# Minibinder design against axonemal dynein light chain 1

The target is axonemal dynein light chain 1 from Endopterygota.

Target sequence: MARSTTIKDALKRWQEEHDGQDPVEAVDIHLQFRWPPIEKMDGTLGTLEVVGDTLEELWISYNLIDKLKGVESLRKLKVLYMANNSVRDWGELAKLQAISGTLEDLVFAGNPLVENLDETAYVREVTKRLPTLKKLDGVPMLTEEED

Starting binder sequence: SSYYEMIIKVGENFPDVPKADPKLERLYKQWRKALDEGDFEEAERVLKKLLKELRKAFIKYGIP

The predicted pose of the binder on its target:
Amino acid sequence: MARSTTIKDALKRWQEEHDGQDPVEAVDIHLQFRWPPIEKMDGTLGTLEVVGDTLEELWISYNLIDKLKGVESLRKLKVLYMANNSVRDWGELAKLQAISGTLEDLVFAGNPLVENLDETAYVREVTKRLPTLKKLDGVPMLTEEED
Amino acid sequence: SSYYEMIIKVGENFPDVPKADPKLERLYKQWRKALDEGDFEEAERVLKKLLKELRKAFIKYGIP
Repeated sequence: MARSTTIKDALKRWQEEHDGQDPVEAVDIHLQFRWPPIEKMDGTLGTLEVVGDTLEELWISYNLIDKLKGVESLRKLKVLYMANNSVRDWGELAKLQAISGTLEDLVFAGNPLVENLDETAYVREVTKRLPTLKKLDGVPMLTEEED
Repeated sequence: SSYYEMIIKVGENFPDVPKADPKLERLYKQWRKALDEGDFEEAERVLKKLLKELRKAFIKYGIP
């Protein structure tokens, strides 16, 4: 068995679970809790680009994703749930700026980069990088700068 | 080595299992027991079931 699940394999499994439905026909795709875990947003033979013009919600929590390369292909994405993955630095979260024109709702709790930050610091660091985000970890964000 | 480490790593990052769902709690306890006994084949088998049930519950209840 492979050590990780690629996006290509995850979408293939999703398709099998949905009676052969083409992923481009779905506006939301749920890939959480995969075994083996998903470790990369970009697969070598399959990419999120396949659904980049149609997907509005991606639920990919509880995997081991550490890099967000590939997320820029999701040109319609409004909702990204990726709680409890392995993202360790703010440079990776900043890659979501490529889709800030559509991204509204982010769940990112439980990634290592937020470990040891209090909520105020966490929200401030996210707001600095994603100023158009409307919701973070289920909490509406303020539309004006604090102080 | 890396196979066993992945089973442990995924299990250590589990959410607090909803206590109102006895199936999830039972599966989590089964996984812990198998891991404590060094039965990694059983630990993986239970982990696959647990992940499947967690996914279904999270979708059902809209938990991100």

All structures and binding outcomes described here are computed, and none has been measured.

## 1. Design N13Q/L54F/F58W

N13Q/L54F/F58W ranks far worse than the starting binder, which remains the incumbent, the best design so far. In the incumbent, helix 4 residues L54 and F58 pack against target F33, and F58 also meets target Y62. Binder N13, in helix 1, only grazes target Y62 and N84. The variant has no reliable pose. Larger rings may crowd F33, but no mutation is tested separately.

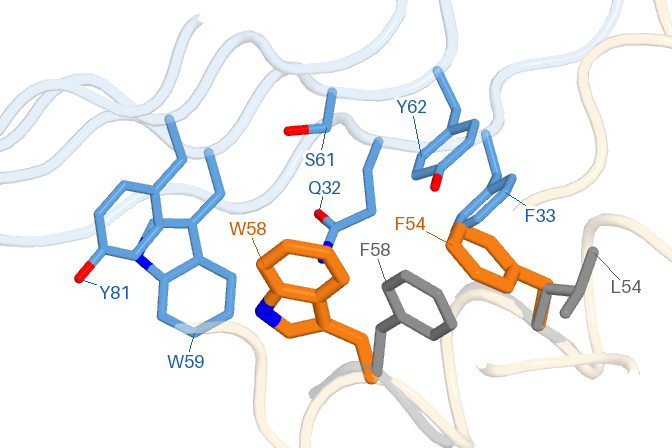
F58W and L54F overlaid on the earlier pose near target F33 and Y62, with old side chains gray, new ones orange and target residues blue. Here and below, any dashes link polar atoms that lie close in one sampled model; a bond that most other predictions lack is treated as absent in the text.

## 2. Design Y61S

Y61S ranks worse and is dropped. Binder Y61, in helix 4, makes no stable contact with the target, yet the serine variant cannot be placed with confidence. The contacts do not explain the loss.

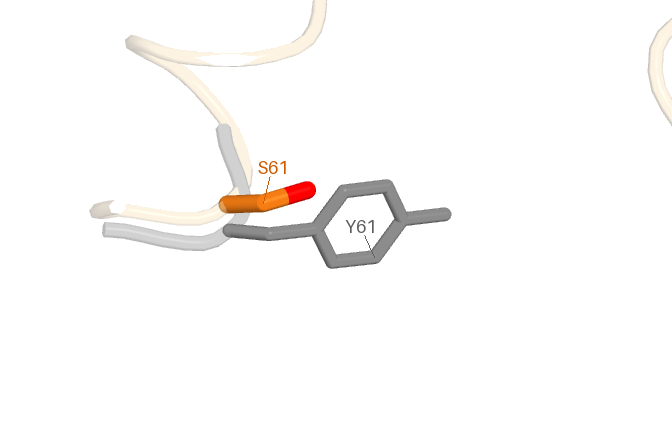
Y61S, with no target residue close enough to draw.

## 3. Design G62K

With G62K, the binder is predicted to bind far worse, and glycine stays. G62 lies in the binder's terminal loop and brushes target W59, while the lysine variant has no dependable pose. Glycine permits backbone angles that other residues disfavor, which this loop may need.

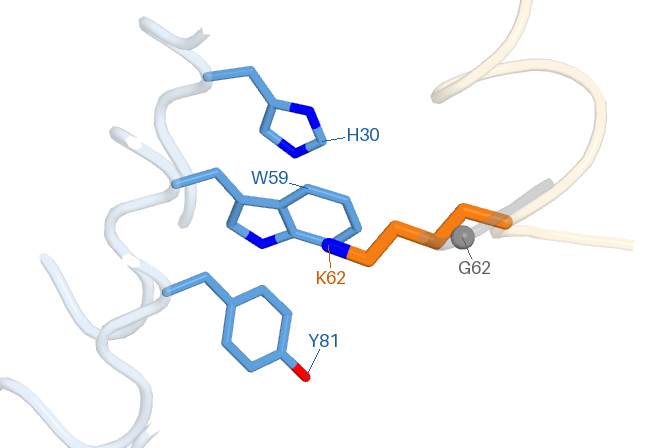
G62K overlaid on the earlier pose near target H30, W59 and Y81.

## 4. Design I63V

I63V ranks worse than the incumbent and is not kept. Binder I63, in the same loop, has only marginal contact with target W59. Removing one methylene group leaves the pose uncertain, an effect that so light a contact does not readily explain.

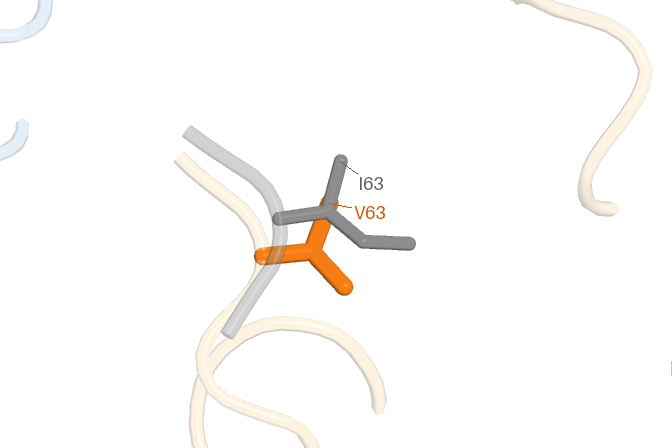
I63V, with no target residue within drawing range.

## 5. Design K48W/L54Y/R55F

K48W/L54Y/R55F ranks far worse, so the incumbent stands. In its helix 4, K48 rests on target W35 and L54 on target F33. Binder R55 forms a salt bridge with target E17 and packs against Q32 and F33, close to the like-charged R34. The variant yields no trustworthy pose. The added bulk and the removal of the salt bridge are both possible causes.

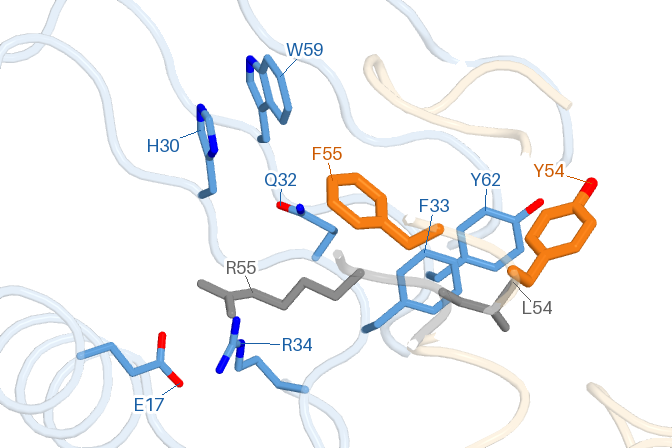
R55F and L54Y near target E17, Q32, F33 and R34.

## 6. Design G62Y

G62Y is predicted to bind worse and is discarded. The tyrosine gives up the glycine's light touch on target W59 and finds no lasting partner. Binder F58 loses target Y62, while binder R55 gains packing against target R34. As with lysine, a side chain here may disturb the end of helix 4.

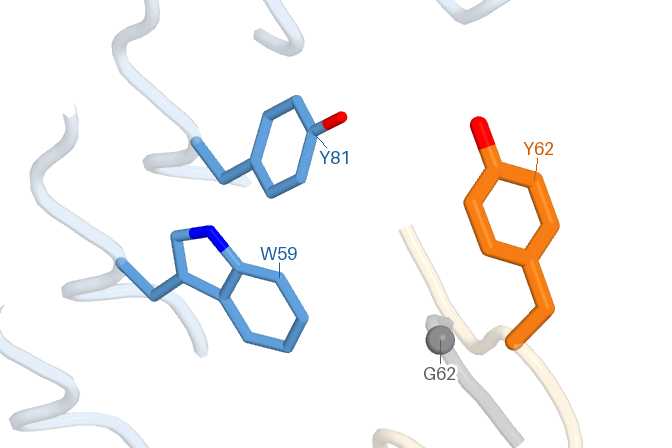
G62Y near target W59 and Y81.

## 7. Design R55S

R55S ranks far better and becomes the incumbent. Serine retains contact with target F33, but the salt bridge to E17 is gone, as is the like charge beside R34. The pose also shifts. In binder helix 1, M6 leaves target W35 and P37, and I7 leaves W35. Binder Y3 now packs against target P37 and L64 and hydrogen-bonds to the backbone of Y62. The gain may owe more to this new seating of helix 1 than to serine's own contacts.

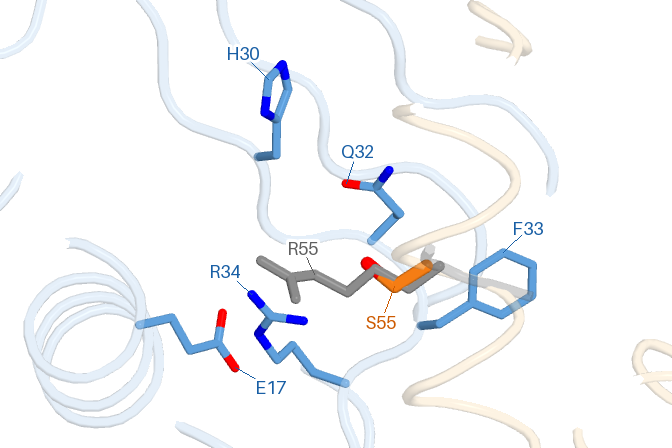
R55S near target E17, Q32, F33 and R34.

## 8. Design F58L/I59L/I63V

F58L/I59L/I63V ranks far worse and is set aside. In the incumbent, F58 packs against target F33 and Y62, I59 against target H30, and I63 just reaches target W59. No confident placement emerges for the variant. Losing the aromatic ring at 58 could matter, although I63V already ranked worse alone on the starting binder.

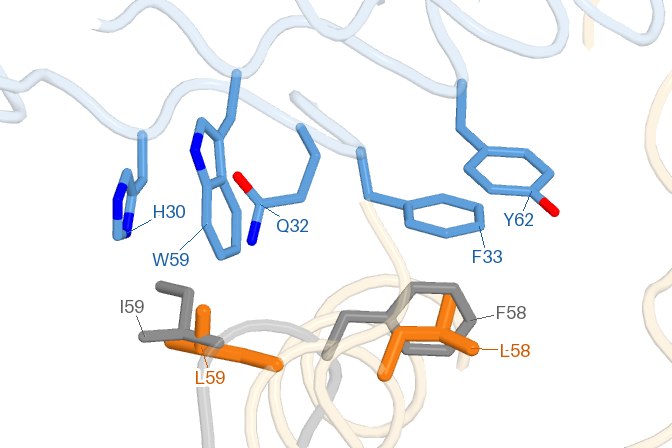
F58L and I59L near target H30, F33, W59 and Y62.

## 9. Design F14Y

F14Y is predicted to bind better and joins R55S in the new incumbent. Binder F14, in the loop after helix 1, has no persistent target contact, whereas the tyrosine lightly touches target Y62. Binder V10 also gains packing against target F33. The hydroxyl keeps the ring intact while making its tip polar, and may help settle helix 1 against these target aromatics.

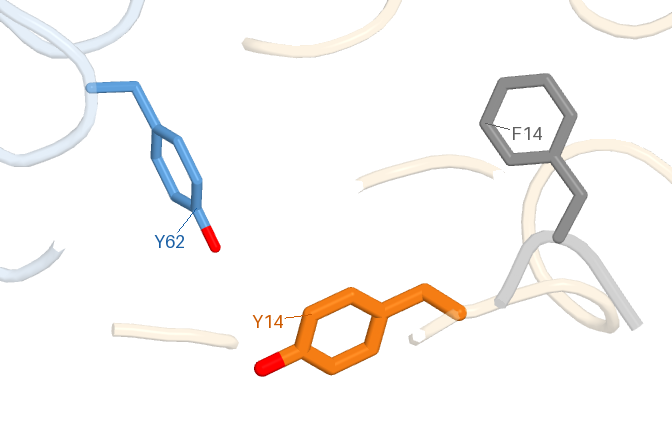
F14Y near target Y62, with the old binder overlaid on the new pose.

## 10. Design N13D/S55R/Y61R

N13D/S55R/Y61R ranks about level with the incumbent and is not adopted. Binder positions 13 and 61 have no stable target contact before or after. Where S55 only packs against target Q32 and F33, arginine also hydrogen-bonds to their backbone and restores the E17 salt bridge, again near R34. Binder Y3 adds contact with target N63. Arginine thus appears tolerable in this background, though the mutations may offset one another.

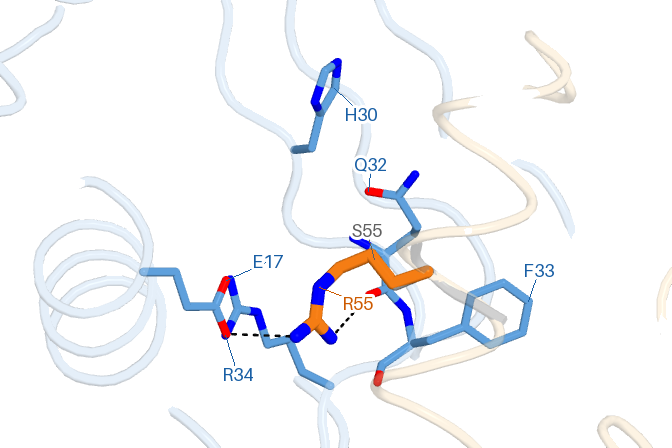
S55R near target E17, Q32, F33 and R34.

## 11. Design K48W

Tested alone, K48W ranks far worse, and lysine is retained. Binder K48 lies against target W35, an arrangement that suits lysine's long, flexible hydrocarbon segment. The tryptophan variant has no reliable pose, perhaps because a rigid double ring cannot fit the same space.

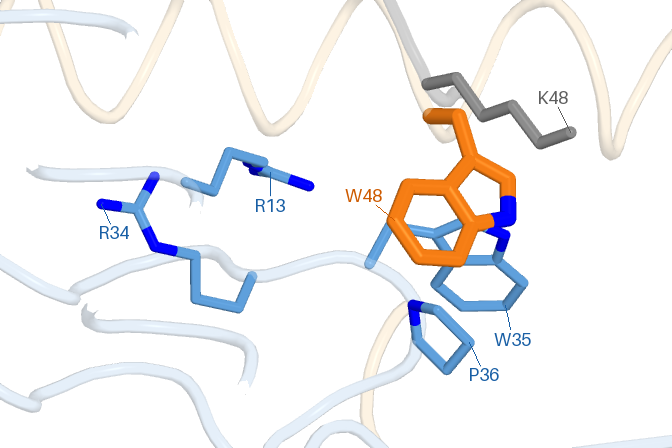
K48W overlaid on the earlier pose near target R34, W35 and P36.

## 12. Design L47M

L47M is predicted to bind far worse, leaving the incumbent unchanged. Binder L47, in helix 4, also packs against target W35, and with methionine the pose becomes uncertain. A compact, branched side chain may support the indole ring better than a longer, flexible one.

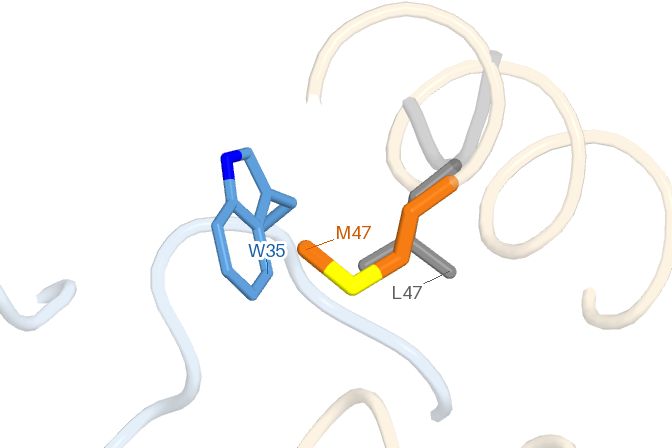
L47M overlaid on the earlier pose beside target W35.

## 13. Design L54M

L54M ranks worse and is not carried forward. Methionine packs against target F33 as leucine does, but binder Y3 loses its packing on target Y62. Leucine's shape may help hold the helices in position, which would also fit the earlier designs with aromatics at 54.

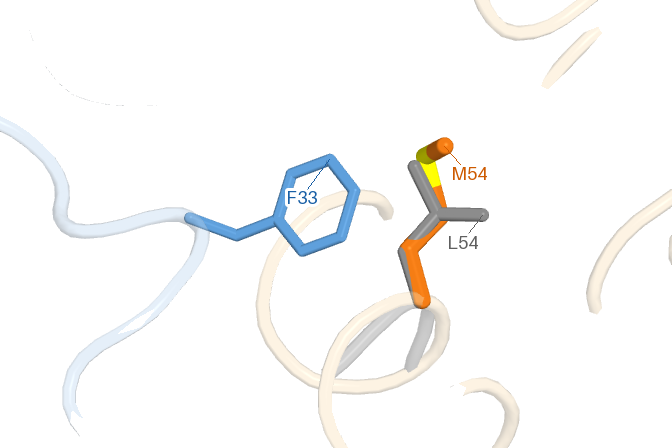
L54M beside target F33.

## 14. Design I7M/G62F/P64F

I7M/G62F/P64F ranks far worse, and the incumbent holds. There, binder I7 packs against target F33 and G62 skims target W59. The terminal P64 sits on target Y81 and V107, with a backbone hydrogen bond to S61. The variant cannot be confidently positioned. The result agrees with the other replacements of G62, but cannot be assigned to one mutation.

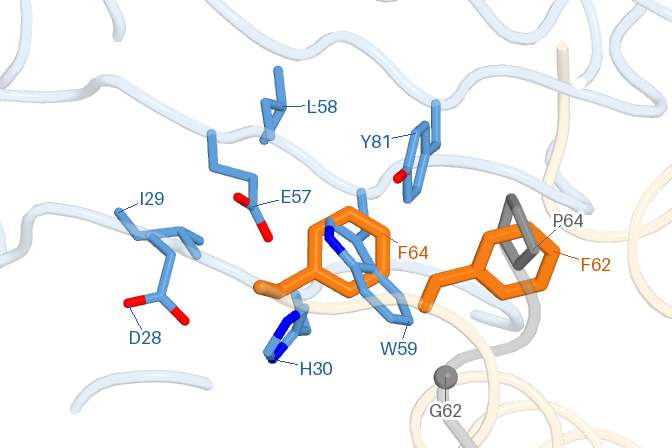
P64F and G62F overlaid on the earlier pose near target H30, W59 and Y81.

## 15. Design P18L/S55R/I59V

P18L/S55R/I59V ranks better, and all three mutations enter the incumbent. Binder position 18, in helix 2, has no sustained target contact with either residue. R55 keeps serine's packing on target Q32 and F33 and adds hydrogen bonds to their backbone and the E17 salt bridge, despite the nearby R34. The smaller V59 keeps isoleucine's contact with target H30 and also meets W59. These added contacts may contribute, but no mutation is isolated.

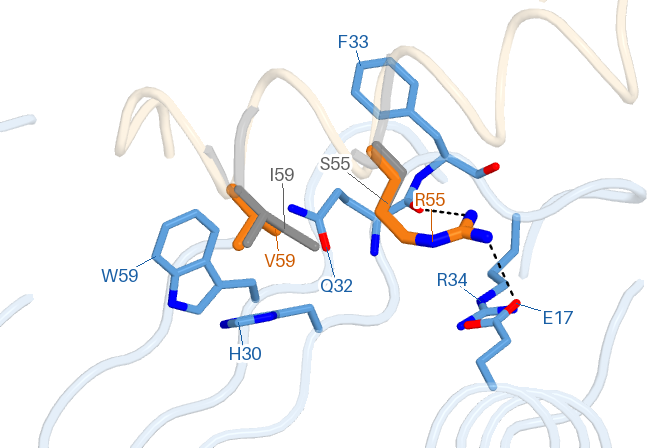
S55R and I59V near target E17, H30, Q32, F33 and W59.

## 16. Design N13D/W31F/L47I

For N13D/W31F/L47I, predicted binding is about the same, so the incumbent is kept. Binder positions 13 and 31, the latter in helix 3, stay free of stable target contacts. I47 packs against target W35 as leucine does, while binder E44 loses its hydrogen bond to W35. Together with L47M, this suggests a preference for branched side chains at 47.

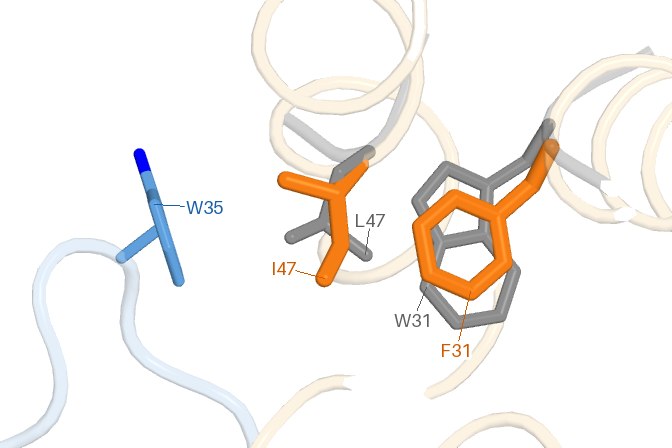
L47I and W31F, with target W35 drawn.

## Final design and target preferences

Design 15 is the best overall and ranks far better than the start, with a confidently predicted interface. Its net mutations are F14Y/P18L/I59V, since position 55 has returned to arginine.

Final binder sequence: SSYYEMIIKVGENYPDVLKADPKLERLYKQWRKALDEGDFEEAERVLKKLLKELRKAFVKYGIP

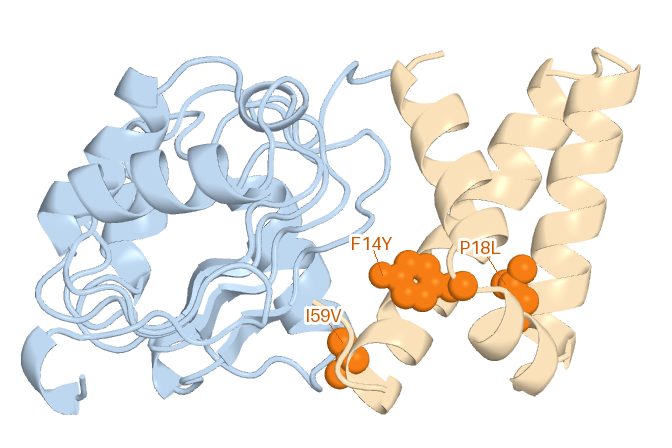
The final complex, with the target pale blue, the binder pale orange and side chains that differ from the start as orange spheres.

The predictions favor close packing around the target's loop aromatics. Target W35 is met by binder Y3, Y4, E44, L47, K48 and L51, with a branched aliphatic preferred at 47 and lysine over tryptophan at 48. Target F33 takes the aliphatic I7, V10, L51 and L54 and the aromatic F58 of the binder. Target Y62 meets binder M6, V10 and F58, and its backbone hydrogen-bonds to binder Y3. Tyrosine is favored over phenylalanine at nearby binder position 14.

At binder position 55, both serine and arginine appear in improved designs, so the salt bridge to target E17 seems optional. A small branched residue at 59 suits target H30 and W59, and binder P64 covers target Y81 and V107.

The predictions favor keeping binder Y61, G62 and I63 despite their sparse contacts. They argue against methionine at 47 or 54, tryptophan at 48 and, less certainly because the mutations came in groups, aromatics at 54 or replacement of F58.